# An antibody Fv against S-adenosylmethionine decarboxylase proenzyme

The surface this Fv covered on S-adenosylmethionine decarboxylase proenzyme from Calditrichota bacterium comprised a largely acidic helix face, an adjacent strand with a hydrophobic patch, and nearby loops. All structures and binding effects described here were computed, and none was measured.

Target sequence: MNSPLGRHMLLELYQCPDNILDSIPAIEKNLLDIVDKINATFVSKSFHHFSPHGVSGVVVIAESHITIHSWPEHNYAAIDVFTCDESIDYKLVEDLMVEKFKSKKHQAQTIKRGEV

Starting Fv: VH: DVQLQESGPSLVKPSQTLSLTCSVTGDSKKSAFLSWIRKFPGNRLEYMGFVLSHFMEAYNPSLKSRISITRDTSKNQYYLDLNSVTTEDTATYYCANGLGQYWGQGTLVTVSA VL: DIVLTQSPATLSVTPGNSVSLSCRASQSVYMLLHWYQQKSHESPRLLIKYYTKLLSGIPSRFSGSGSGTDFTLSINSVETEDFGMYFCQQGDQPHRTFGGGTKLEIK

Numbering runs sequentially along each chain. At the start, VH Phe33, Phe50 and Leu52 gathered around target Val43, while VL Leu32 lay against target Leu32, Phe42 and Lys45. VL Lys49 and Lys53 met the helix aspartates, VL Asp92 paired with target Lys45, and VL Arg96 hydrogen-bonded to the strand backbone. Each design was made from the best one so far, called the reference, and compared with it.

## The strand and its neighbouring helix

The first design, VL Y50I with VL R96V, ranked far worse than the starting Fv. VL Tyr50 had rested against target Asp36 and Phe42, and VL Arg96 had bonded to the backbone of target Val43. A valine side chain cannot make that bond, and isoleucine lacks the flat ring. Either loss may have mattered, but the mutant could not be placed reliably.

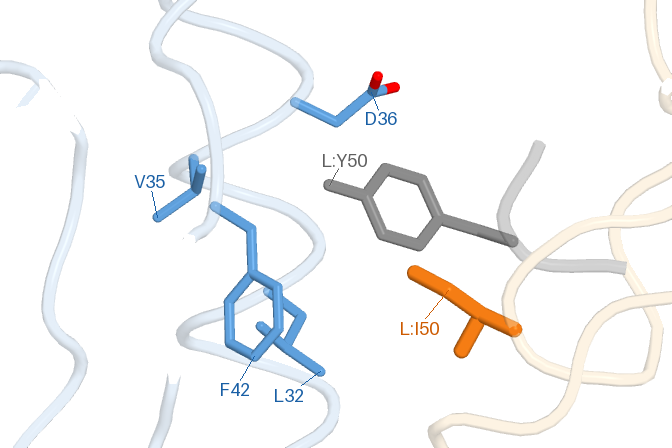
VL Y50I near target Asp36 and Phe42, with the old side chain in gray, the new one in orange and target residues in blue. These views use one predicted model apiece and draw its polar contacts as dashes; the text counts only contacts that most of the models share.

With VH F33Y and G98Q, predicted affinity was lower. VH Phe33 had covered target Thr41 and Val43, while VH Gly98 just grazed that threonine. Both mutations added polar bulk, which this patch may not accommodate, although the new pose was too uncertain to tell.

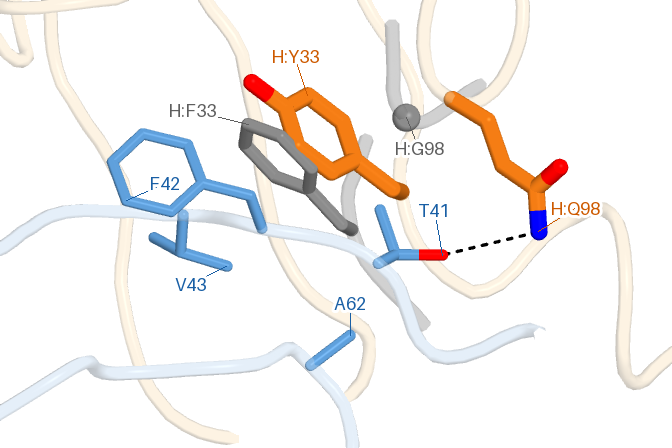
VH F33Y and G98Q beside target Thr41, Phe42 and Val43.

VL D92H and R96N made the modelled interface deteriorate sharply. VL Asp92 had formed a salt bridge with target Lys45, despite sitting near the like charge of target Glu28. Histidine gives up that pairing, and asparagine is probably too short to reach the target backbone as VL Arg96 had. No dependable pose emerged.

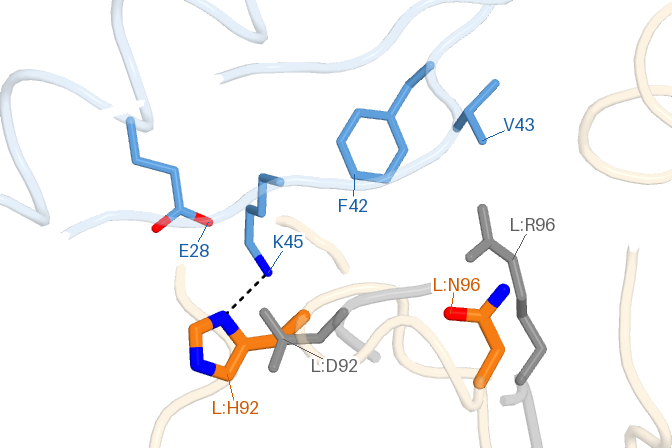
VL D92H and R96N with target Glu28, Val43 and Lys45.

The design carrying VH F33L and L99I ranked better and became the reference. VH Leu33 kept the contacts with target Thr41 and Val43, suggesting that an aromatic ring was unnecessary there. VH Ile99 lost its predecessor's faint contacts with target Thr41 and Phe42. Elsewhere, packing was lost between VL Tyr50 and target Phe42, and between VL Lys53 and target Asp36. These contacts do not explain the gain.

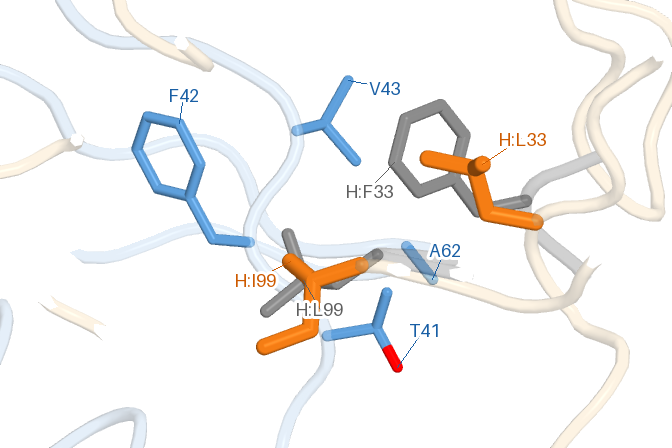
VH F33L and L99I near target Thr41, Phe42 and Val43.

## The rim and the hydrophobic centre

Adding VH S31H and VL Y30S improved the modelled interface, and both were carried forward. VH position 31 had no steady target contact before or after. VL Tyr30 had leaned on target Glu28, whereas serine hydrogen-bonded to it. A short hydroxyl donor suits a carboxylate, making this the likelier source of the gain, though the two mutations were not separated.

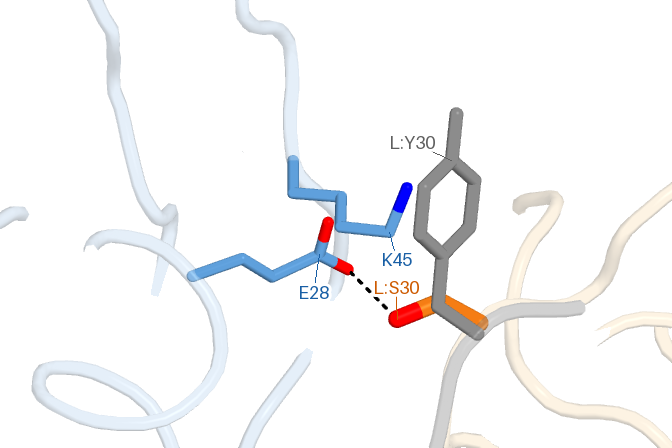
VL Y30S with target Glu28 and Lys45.

Predicted affinity was much lower with VH L52M and VL G91R. VH Leu52 had contacted target Val43 and Ala62, and VL Gly91 had lain just within reach of target Phe42. The mutant had no trustworthy placement. A large, charged arginine may have crowded the hydrophobic centre, or the flexible methionine may have fitted less snugly than leucine.

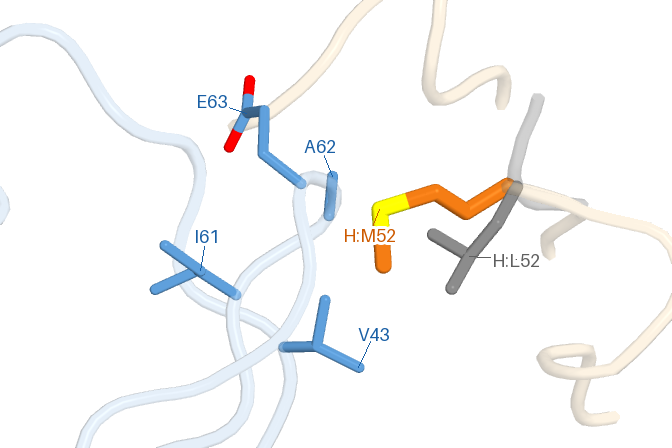
VH L52M laid onto the reference pose, near target Val43 and Ala62.

A design combining VH K29N with VL M31Y, L32F and K53N ranked far worse. VH Lys29 had only skimmed target Asp85 and Ser87, but the VL residues were more engaged: Met31 with target Lys29 and Leu32, Leu32 with target Leu32, Phe42 and Lys45, and Lys53 with target Asp33 and Asp36. Bulkier rings and lost salt bridges are plausible causes, but the complex could not be modelled with confidence.

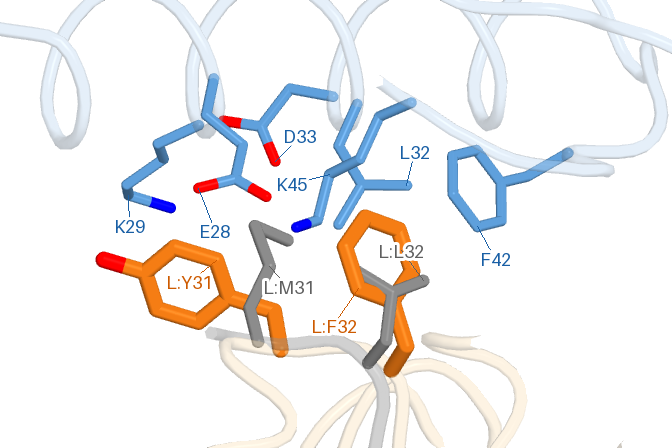
VL L32F and M31Y among target Lys29, Leu32, Phe42 and Lys45.

The modelled interface deteriorated greatly with VH L33S and VL S30H. In the reference, VH Leu33 rested on target Thr41 and VL Ser30 bonded to target Glu28. Serine offers much less nonpolar surface than leucine, and histidine would need a different geometry to reach the glutamate. With the pose unresolved, neither explanation could be checked.

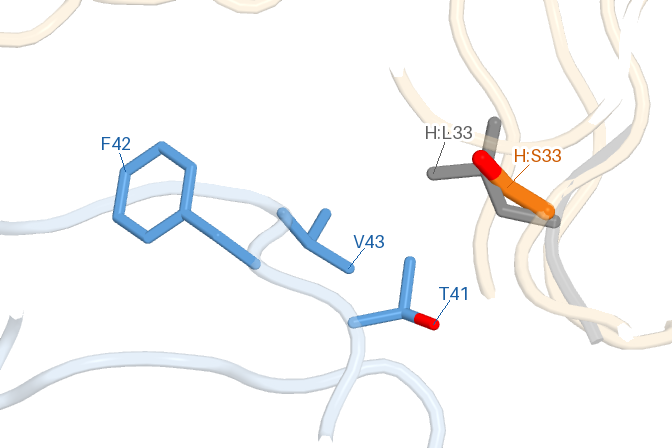
VH L33S overlaid on the reference pose, with target Thr41, Phe42 and Val43.

VH K29Y with VL S30A gave much lower predicted affinity. The pose shifted, and VH Tyr29 brushed target Glu63, whereas the lysine had brushed target Asp85 and Ser87. VL Ala30 remained near target Glu28 but had no hydroxyl to bond with it, a loss that may have contributed.

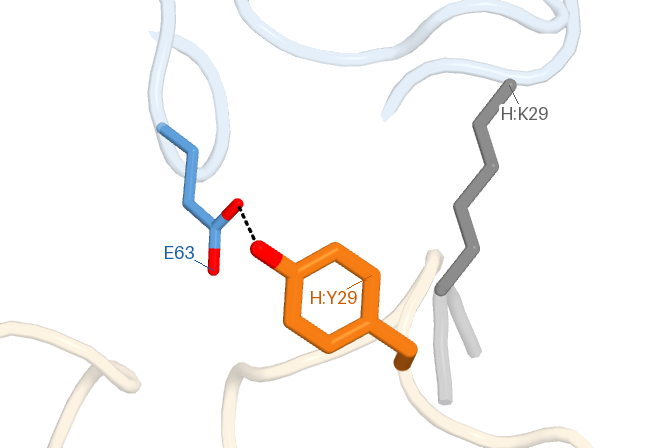
VH K29Y near target Glu63, with the old binder laid onto the new pose.

Together, VL S30N, L32Y, K53R and P94A ranked far worse. VL Pro94 had made no steady contact, so suspicion falls on the others, which had engaged target Glu28, the patch around target Phe42 and the helix aspartates, respectively. Arginine retains lysine's charge and asparagine can still donate a hydrogen bond, so the bulky tyrosine is a reasonable suspect, but there was no reliable structure to inspect.

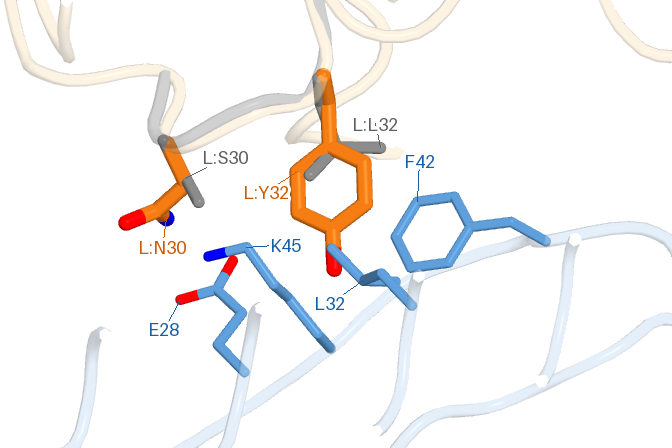
VL L32Y and S30N superposed on the reference pose, beside target Glu28, Leu32, Phe42 and Lys45.

## CDR-L3 and the target loops

With VH A32I and VL D92Y, predicted affinity was far lower. VH Ala32 had lightly contacted target Ala62, where isoleucine may have been too large. The tyrosine also removed the charge with which VL Asp92 had paired with target Lys45. How the mutant would sit remained uncertain.

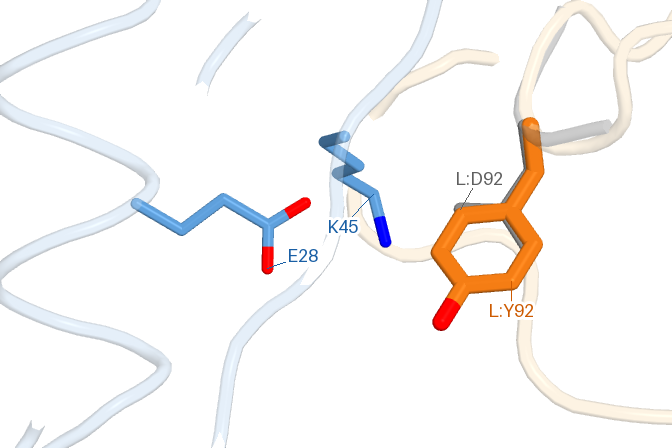
VL D92Y laid onto the reference pose, with target Glu28 and Lys45.

VH K29R, L33R and H54R, together with VL D92S, ranked much worse. The Fv adopted a different pose. VH Arg33 formed a salt bridge with target Asp36 in place of leucine's contact with target Thr41, and VL Ser92 made a backbone hydrogen bond with target Lys37 in place of the bridge to target Lys45. VH Arg29 grazed target Thr41 and Ala62, and VH position 54 still had no steady partner. The new polar contacts apparently did not make up for the original arrangement.

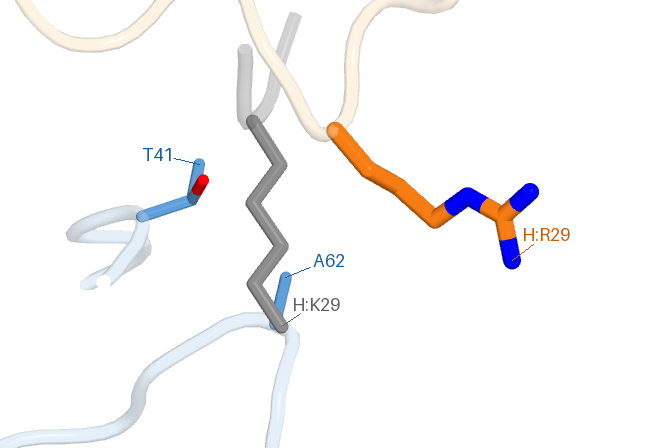
VH K29R near target Thr41 and Ala62, with the old binder superposed on the new pose.

A large deterioration of the modelled interface followed VH A32G and L33M with VL K53T and G91D. The VH residues had adjoined target Ala62 and Thr41, respectively. Threonine could not replace the salt bridges from VL Lys53 to target Asp33 and Asp36, and VL Asp91 would put a charge beside target Phe42. Either could be costly, though no convincing pose was found.

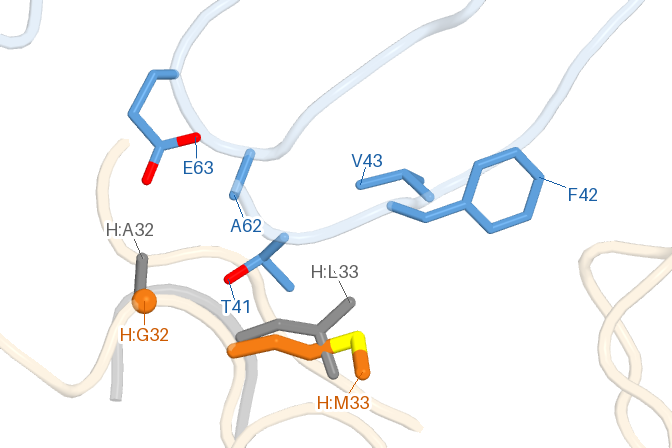
VH L33M and A32G overlaid on the reference pose, near target Thr41, Val43 and Ala62.

Predicted affinity was higher with VH K29R plus VL G91A, D92E and P94L, and this design became the reference. VH Arg29 settled against target Ser87, which lysine had only skimmed. VL Glu92 kept the bridge to target Lys45, still near target Glu28, and VL Ala91 stayed in light contact with target Phe42. VL Leu94 now just reached target Val43 and Ser44, while the unchanged VL Arg96 gained a hydrogen bond to the backbone of target Phe42. Several modest gains may have added up around the conserved salt bridge.

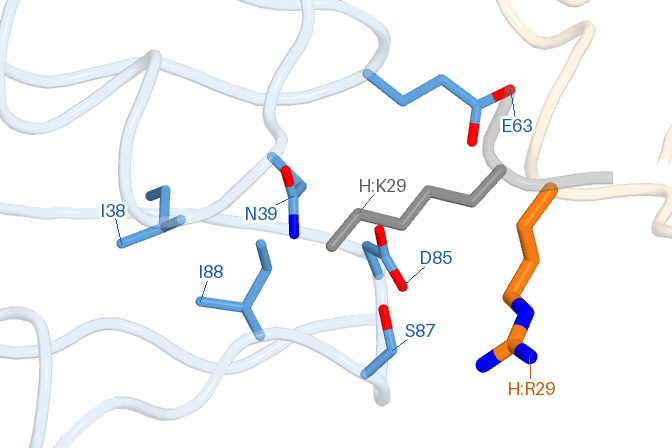
VH K29R among target Glu63, Asp85 and Ser87.

VL S30N with L32I ranked far worse than this new reference. VL Asn30 still hydrogen-bonded to target Glu28, and VL Ile32 still met target Leu32, Phe42 and Lys45, so the contacts do not account for the result. Finer geometry, such as isoleucine's branching next to the backbone, may have mattered.

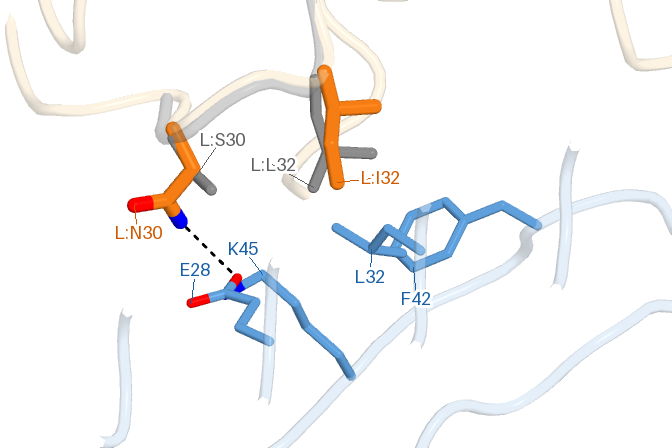
VL L32I and S30N with target Glu28, Leu32, Phe42 and Lys45.

Combining VH L33M and S53N with VL Y51A and A91S left predicted affinity much lower. In the reference, VH Ser53 lay against target Glu63 and hydrogen-bonded to it, VH Leu33 met target Thr41, VL Ala91 grazed target Phe42, and VL Tyr51 had no steady contact. The VH mutations may have disturbed the fit against the loops, but the mutant's position was poorly defined.

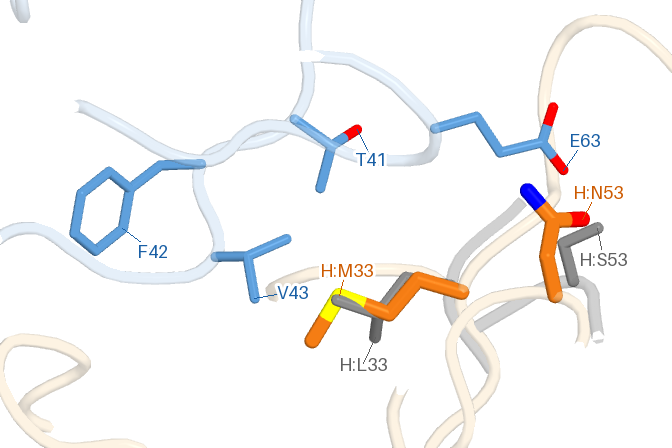
VH L33M and S53N laid onto the reference pose, beside target Thr41 and Glu63.

## The whole interface

The best design carried VH K29R, S31H, F33L and L99I with VL Y30S, G91A, D92E and P94L. It ranked far better than the start, and its interface was predicted with moderate confidence.

Final Fv: VH: DVQLQESGPSLVKPSQTLSLTCSVTGDSRKHALLSWIRKFPGNRLEYMGFVLSHFMEAYNPSLKSRISITRDTSKNQYYLDLNSVTTEDTATYYCANGIGQYWGQGTLVTVSA VL: DIVLTQSPATLSVTPGNSVSLSCRASQSVSMLLHWYQQKSHESPRLLIKYYTKLLSGIPSRFSGSGSGTDFTLSINSVETEDFGMYFCQQAEQLHRTFGGGTKLEIK

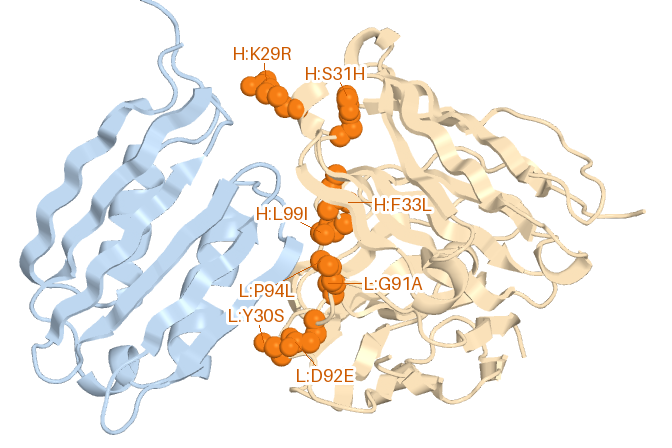
The final complex, with the target in pale blue, the binder in pale orange and side chains that differ from the start as orange spheres.

Along the helix, the predictions favored lysines at VL 49 and 53 facing the target aspartates, a small hydrogen-bond donor at VL 30 for target Glu28, and packing from VL Met31, Leu32 and Tyr50. Along the strand, they favored an acid at VL 92 for target Lys45, VL Arg96 for the backbone, and hydrophobic VH Leu33, Phe50 and Leu52 over target Thr41 and Val43. VH Ser53 and Arg29 extended the interface to target Glu63 and Ser87.

The predictions disfavored designs that removed the charge at VL 53, 92 or 96, replaced VL Leu32 with an aromatic residue or isoleucine, put a polar residue or methionine at VH 33, or went beyond glycine or alanine at VL 91. Because mutations always came in groups, each of these single-position preferences remains an inference.